The starting design is a 117-residue nanobody, and its target is a carboxypeptidase regulatory-like domain-containing protein from Cytophagales, possibly just one domain of it.

Target: MNTNPSVITGSVCTADKQPVAEARVYFVAGPVALPDITTLTDSAGKFSLSAPVDGTYQIGCTVDGFEPATASVAITKGENAQLEISLKR

Starting nanobody: QVQLQESGGGLVEAGGSLRLSCLGSGLISIFDFVGWFRQAPGKEREFVASIVVRSGNANYADSVKGRFTISRDNAKNTVYLQMSSLKPEDTAVYYCAGINKFEPRVWGQGTQVTVSS

Folding the sequences together gives this model.
């Protein structure tokens, strides 16, 4: 099957469903050592991260004006995963 | 720069409990998150739990849910990991880490937890 890393995709929005652009999204934790890389959400609040192995990842999201947030996502059987992060002011 | 120091590790029988502490040399509120990680011999360091410093919201690895609780005490500038129902598989060096968006992670030196069968 596919040997490429899995993709974690997702969106960042406010509690009232407004997309949050330019939010920093990064790995807080994962099943292996991960590079200290930050991605930014686009104008629709979308992001993607590469997950090199199966396991549970903790994803952090920070942007000025909002409380930092984390979310957990599991990668199983090399499948891609989706994650939604809701931010509070 | 804030430094982190773990304490509270030791030898405990299976089914027992321990509380680990992560003390900051300065205000830990400079971090977005504080996390606990562990590393058993011959294995990669793995995530155990994290807390959003400002809100107190916590996340846990599946292997410890229901048994471990992460918390913080703002007055003591300390993050705790309460470990219960310990298993031999929990044996590892436990590290805390401070995480913010602009800086490399700050790691403590680690504290050994050994769970005997």
């Amino acid at each position: 099957m596919n040997t490429n890393p899995s993709v974690i995709t997702g969106s960042v929005c406010t509690a009232d469903k407004q997309p949050v652009a330019e939010a920093r999204v990064y790995f807080v934790a994962g099943p292996v050592a991960l590079p200290d890389i930050t991605t930014l959400t686009d104008s629709a609040g979308k992001f993607s991260l590469s997950a090199p192995v199966d396991g549970t990842y903790q994803i952090g999201c920070t942007v000025d004006g909002f409380e930092p947030a984390t979310a957990s996502v599991a990668i199983t059987k090399g499948e891609n995963a989706q994650l939604e992060i809701s931010l509070k002011r | 720069q804030v430094q982190l120091q773990e304490s509270g590790g030791g030898l405990v029988e299976a089914g027992g409990s321990l509380r680990l502490s992560c003390l900051g040399s300065g205000l830990i509120s400079i971090f977005d998150f504080v996390g606990w990680f562990r590393q058993a011999p011959g294995k990669e360091r793995e995530f155990v739990a994290s807390i959003v410093v400002r809100s107190g919201n916590a996340n846990y690895a599946d292997s410890v849910k229901g048994r471990f609780t992460i918390s913080r005490d703002n007055a003591k500038n300390t993050v705790y990991l309460q470990m219960s129902s310990l298993k031999p598989e929990d044996t590892a060096v436990y590290y805390c880490a401070g995480i913010n968006k602009f800086e490399p992670r700050v790691w403590g030196q680690g504290t050994q937890v050994t769970v005997s069968s």

Numbering runs sequentially along each chain, with no antibody scheme. The nanobody sits against the target's strands and nearby loops. Its CDR1 lays Phe33 across the strands, CDR2 meets the stretch from target Glu67 to Thr70, and CDR3 reaches target Arg24, Phe27 and Val28. Framework residues Phe37 and Phe47 rest on target Ala29.

Every structure and binding change here is a computational prediction, not an observation. All mutations are in the nanobody, and each mutant is built on and compared with the incumbent, the best design so far.

Q: Ser55 in CDR2 grazes target Glu67. Is Ser55Gly a weaker or stronger partner?

A: Weaker, the model predicts, and it cannot place the mutant reliably. So faint a contact hardly explains this, though glycine may loosen the loop.

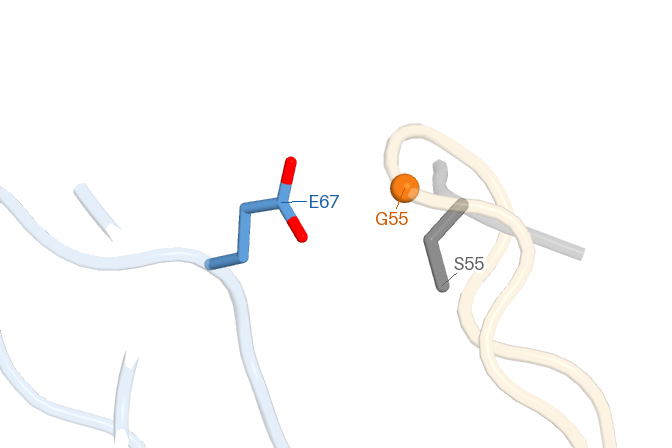
Ser55Gly near target Glu67, with the old side chain gray, the new orange and target residues blue, as in all close-ups. The close-ups each come from a single predicted structure, whose polar contacts are dashed; the text counts only contacts that most of the models share.

Q: Lys101 in CDR3 lies against target Arg24. Should we expect Lys101Trp to leave binding intact, or change it?

A: Change it, much for the better in the prediction. Tryptophan touches target Arg24 and Tyr26, and its backbone hydrogen-bonds to target Thr38, while the nanobody's Arg54 leaves target Glu67. A broad ring probably suits these neighbours better than a positive charge beside arginine. This mutant becomes the incumbent.

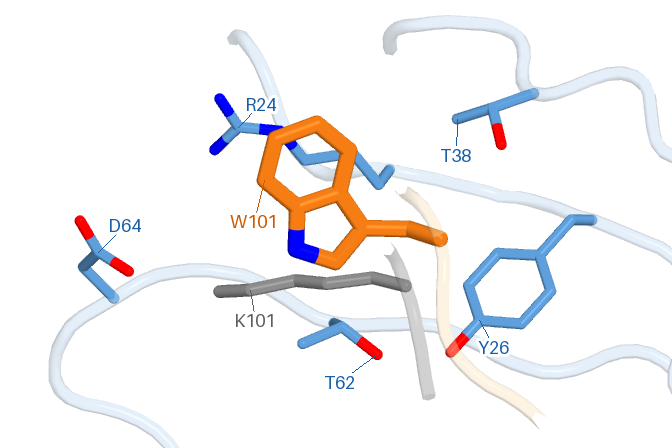
Lys101Trp with target Arg24, Tyr26, Thr38, Thr62 and Asp64.

Q: Ser55 still just brushes target Glu67. Is binding preserved, improved or reduced after Ser55Arg?

A: Greatly reduced, as computed. Arginine forms a salt bridge with target Glu67 and a hydrogen bond to the backbone of target Arg89, so the contacts don't explain the loss. With glycine also worse, the loop may simply prefer serine.

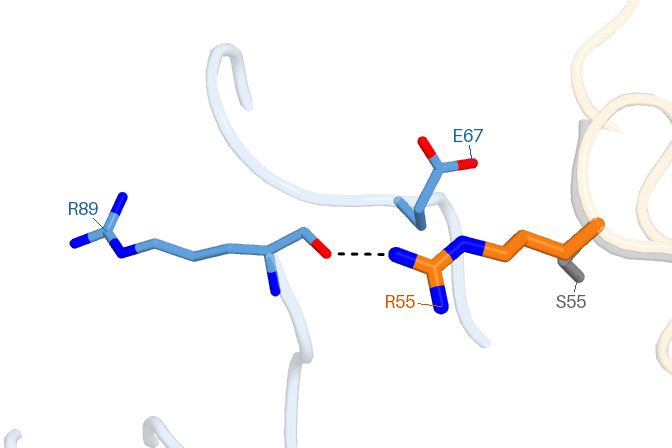
Ser55Arg with target Glu67 and Arg89.

Q: Phe33 covers target Tyr26, Val28, Gly60, Pro68, Ala69 and Thr70, while Val52 in CDR2 touches target Pro68. Is Phe33Gly/Val52Ile weaker or stronger?

A: Far weaker in the model, with no dependable placement. Removing the ring plausibly leaves a hole in the interface, but this pair cannot separate the two mutations.

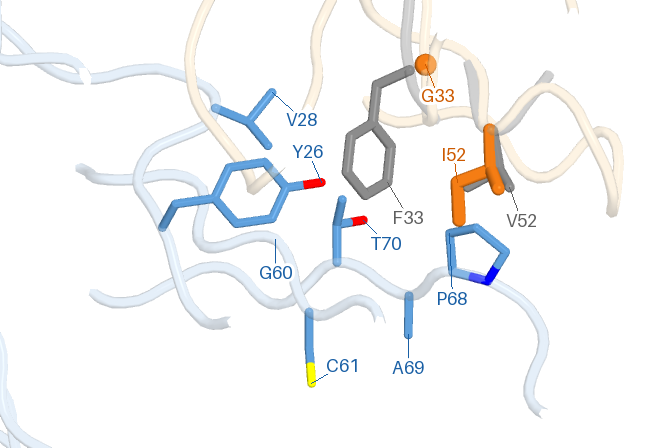
Phe33Gly/Val52Ile laid onto the earlier pose, with target Tyr26, Val28, Gly60 and Pro68 to Thr70.

Q: Phe33Tyr adds a hydroxyl to the ring covering that patch. Will binding hold or change?

A: It is predicted to change, sharply for the worse, and the docking becomes uncertain. The site may lack room or a partner for a buried hydroxyl.

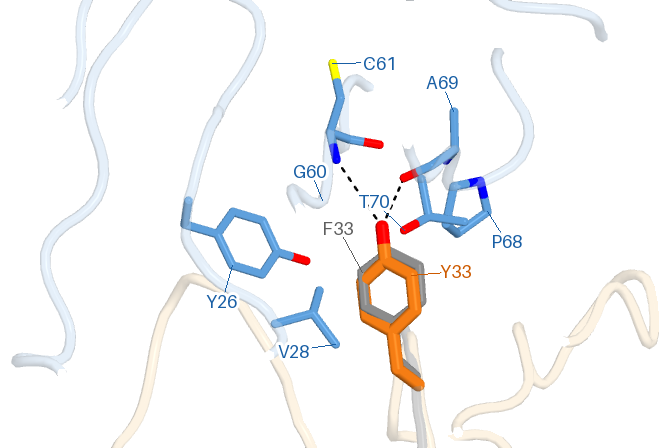
Phe33Tyr with target Tyr26, Val28, Gly60 and Pro68 to Thr70.

Q: Does Phe33Pro, at the same site, preserve, improve or reduce binding?

A: It reduces predicted binding severely, and no clear arrangement emerges. Proline is nonpolar, but it probably cannot span the patch and may distort CDR1.

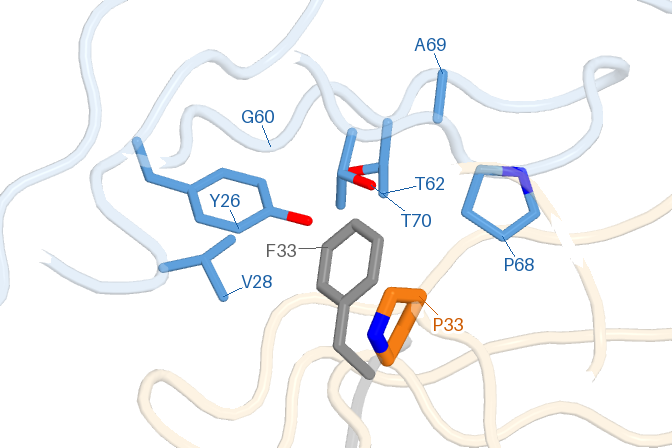
Phe33Pro with target Tyr26, Val28, Gly60, Thr62 and Pro68 to Thr70.

Q: In the incumbent's CDR3, Ile99 leans on target Tyr26. Arg105 hydrogen-bonds to the backbone of target Phe27 and Val28, and holds target Asp36 by a salt bridge and a hydrogen bond from its own backbone. Is Ile99Tyr/Arg105Trp a weaker or stronger partner?

A: Much weaker, by prediction, with its position unresolved. Tryptophan cannot reproduce arginine's charged network, although the bulkier tyrosine could also be responsible.

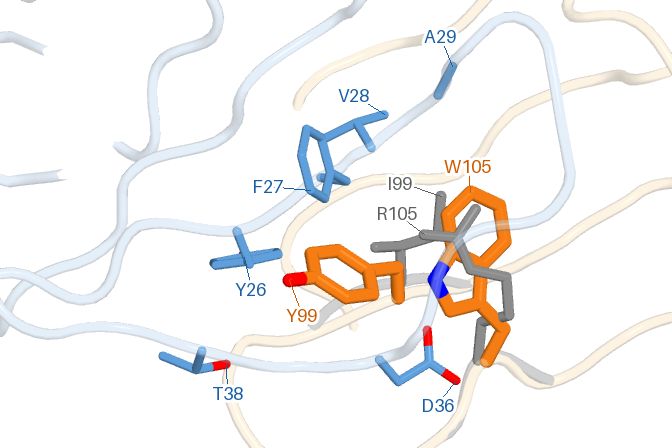
Ile99Tyr/Arg105Trp laid onto the earlier pose, with target Tyr26 to Ala29, Asp36 and Thr38.

Q: Trp101 rests on target Arg24 and Tyr26 and bonds through its backbone to target Thr38. Should Trp101Asn leave binding intact?

A: No, modelled binding falls steeply, and the complex has no trustworthy geometry. Both asparagine and lysine trail tryptophan, suggesting that the large aromatic surface matters.

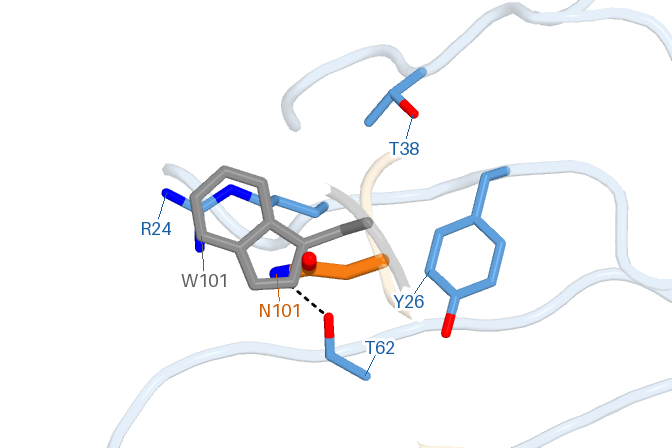
Trp101Asn with target Arg24, Tyr26, Thr38 and Thr62.

Q: Phe33 spans the strands and shares target Pro68 with Val52. Is binding preserved, improved or reduced after Phe33Trp/Val52Ala?

A: Heavily reduced, the model says, without settling on a placement. Tryptophan may crowd the site while alanine gives up contact, but neither is tested alone.

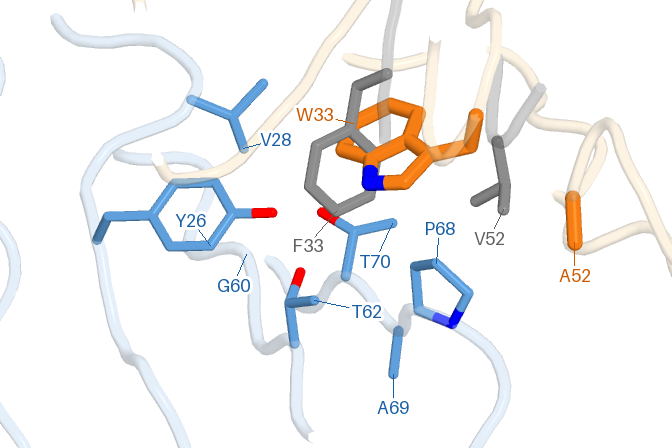
Phe33Trp/Val52Ala with target Tyr26, Val28, Gly60, Thr62 and Pro68 to Thr70.

Q: Neither Ile28 in CDR1 nor Glu103 in CDR3 touches the target consistently. Is Ile28Thr/Glu103Ser weaker or stronger?

A: Stronger, it is predicted. Thr28 makes no lasting contact and Ser103 only skims target Asp36, but Ile99 now reaches target Val28 and Arg105 nestles against target Asp36. Removing a negative charge near that aspartate may help, though neither mutation can take the credit alone. Both join the incumbent.

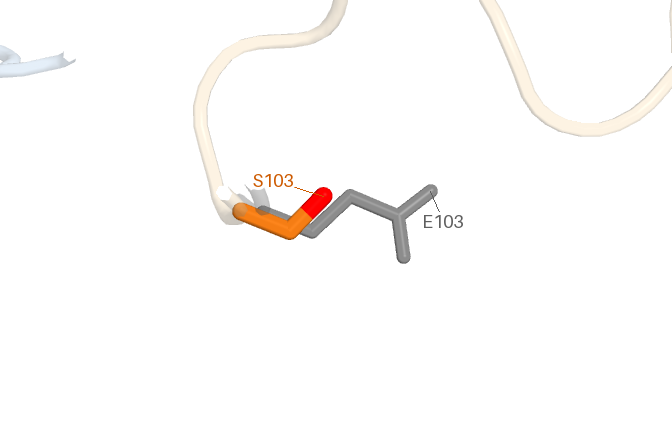
Glu103Ser, with no target residue close enough to draw.

Q: Ser55 lightly touches target Glu67, as Asn100 in CDR3 does target Tyr26. Will Ser55Asp/Asn100Phe change binding?

A: Yes, much for the worse as computed, and the pose is in doubt. Aspartate could repel the glutamate, but the other replacements for Ser55 also lost, and Phe100 may contribute.

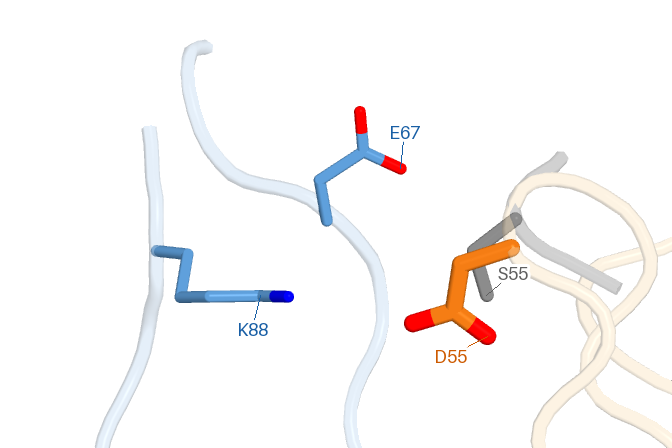
Ser55Asp with target Glu67 and Lys88.

Q: Ser50 in CDR2 hydrogen-bonds to target Gln58. Does Ser50Ala preserve, improve or reduce binding?

A: It cuts predicted binding sharply. Alanine only grazes target Val28. The nanobody's Asn59 trades its packing on target Gln58 for a hydrogen bond and loses its bond to target Thr70, while Ile99 leaves target Tyr26. One hydroxyl seems to organize several contacts.

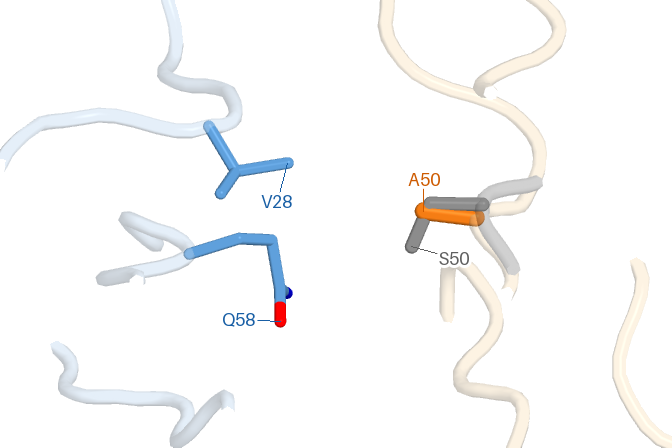
Ser50Ala with target Val28 and Gln58.

Q: Arg105 ties together target Phe27, Val28 and Asp36. Is Arg105Ser a weaker or stronger partner?

A: Far weaker in the prediction, with no convincing fit. Serine can hydrogen-bond, but it lacks the reach and charge this site probably needs.

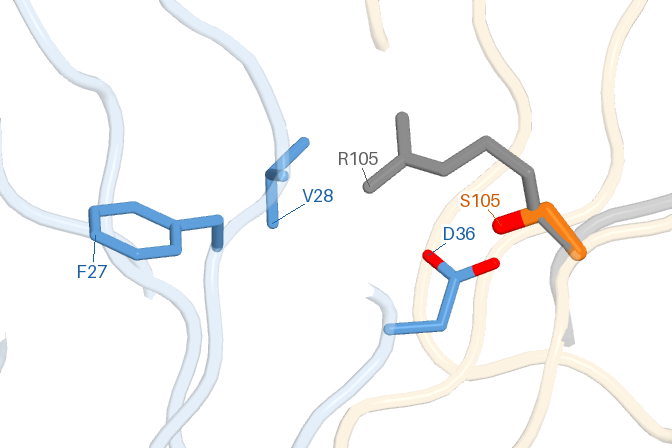
Arg105Ser laid onto the earlier pose, with target Phe27, Val28 and Asp36.

Q: With Asn100 at the edge of target Tyr26 and Arg105 in that network, should Asn100Ser/Arg105Pro leave binding intact?

A: No, the model expects a large loss and cannot dock it with confidence. Proline offers neither a charge nor a backbone NH, which could be explanation enough, but Ser100's share is unknown.

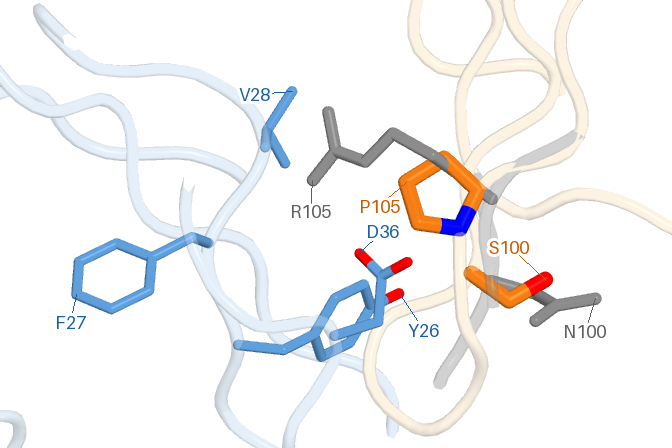
Asn100Ser/Arg105Pro laid onto the earlier pose, with target Tyr26 to Val28 and Asp36.

Q: Arg105Phe puts a ring where arginine meets target Asp36 and the strand backbone. Is binding preserved, improved or reduced?

A: Strongly reduced, as modelled. The nanobody adopts a different pose, with Phe105 against target Pro5 and Pro52. Arginine's polar bonds likely help fix the original orientation.

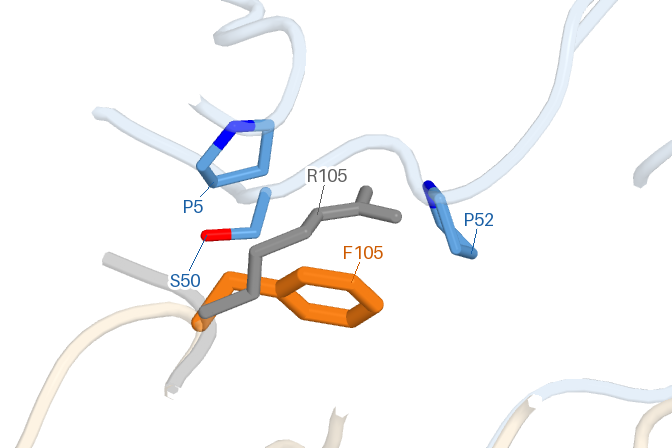
Arg105Phe with the old binder laid onto the new pose, near target Pro5, Ser50 and Pro52.

Q: Asp32 in CDR1 hydrogen-bonds to target Tyr26 and Thr62 and touches target Pro68. Is Asp32Asn weaker or stronger?

A: Apparently neither, in the model. Asparagine keeps the Tyr26 bond and lies against Thr62 and Pro68. Target Thr62 gains contact with Phe33 and loses it with Trp101. The charge seems dispensable, but with no clear gain the incumbent keeps aspartate.

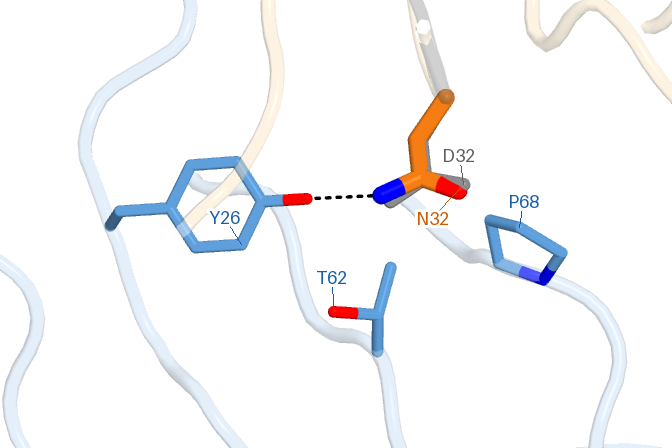
Asp32Asn with target Tyr26, Thr62 and Pro68.

Q: Val52 touches only target Pro68. Should Val52Ile by itself leave binding intact, or change it?

A: Change it, for the better in the prediction. Isoleucine reaches target Ala69 and Thr70 as well, its extra carbon presumably filling spare room. This points to Phe33Gly as the problem in the earlier pair. Ile52 joins the incumbent.

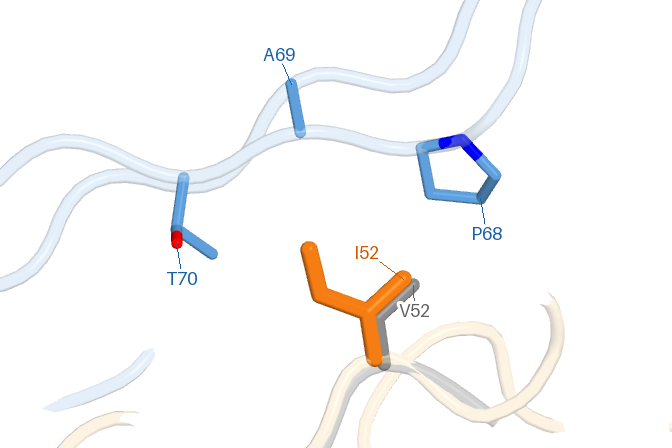
Val52Ile with target Pro68, Ala69 and Thr70.

Q: Pro104 in CDR3 makes glancing contact with target Asp36. Is binding preserved, improved or reduced after Pro104Leu?

A: Much reduced, as computed. Leucine finds no stable contact, and Arg105 loses its backbone hydrogen bond to target Asp36. Proline's rigidity may hold its neighbour in position.

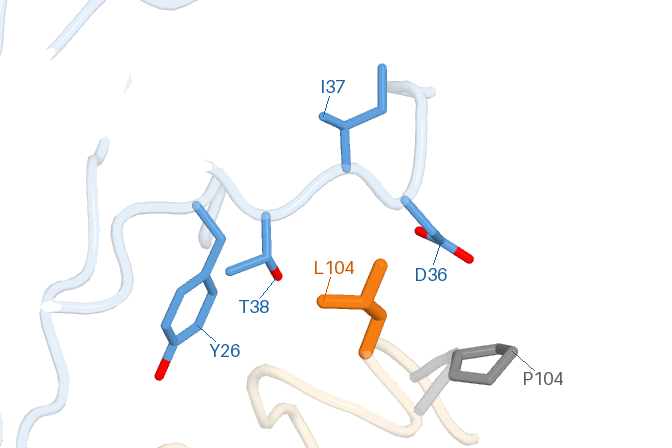
Pro104Leu with target Tyr26, Asp36, Ile37 and Thr38.

The best design overall carries Ile28Thr/Val52Ile/Lys101Trp/Glu103Ser. It is predicted to bind far better than the start, with a confidently modelled interface.

Final nanobody: QVQLQESGGGLVEAGGSLRLSCLGSGLTSIFDFVGWFRQAPGKEREFVASIIVRSGNANYADSVKGRFTISRDNAKNTVYLQMSSLKPEDTAVYYCAGINWFSPRVWGQGTQVTVSS

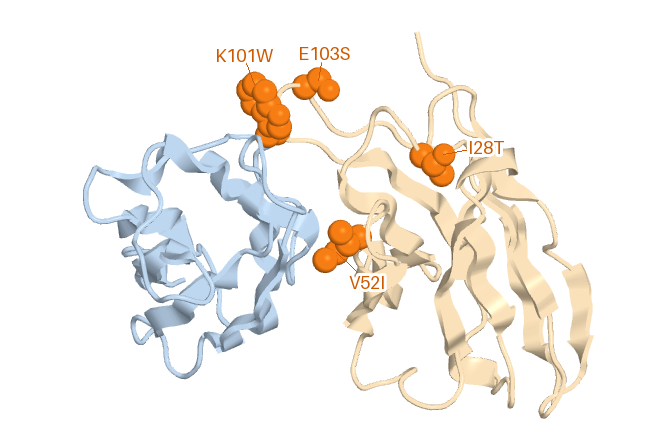
The final complex, with the target pale blue, the nanobody pale orange and the changed side chains as orange spheres.

What does this target want? The predictions favor phenylalanine at nanobody position 33 on the patch around target Val28, Gly60 and Pro68, with isoleucine at 52 beside it and tryptophan at 101 over target Arg24 and Tyr26. Ile99 and the framework's Phe37 and Phe47 add nonpolar contact. For polar anchors, they favor Arg105 against target Asp36 and the strand backbone, Ser50 on target Gln58, Asn59 on target Thr70, and aspartate or asparagine at 32 on target Tyr26.

They also favor the Thr28 and Ser103 pair, and keeping Ser55 and Pro104 even though both make little contact. They argue against reshaping Phe33, shrinking Trp101, removing Ser50's hydroxyl or replacing Arg105, and against assuming that a new salt bridge makes a better design.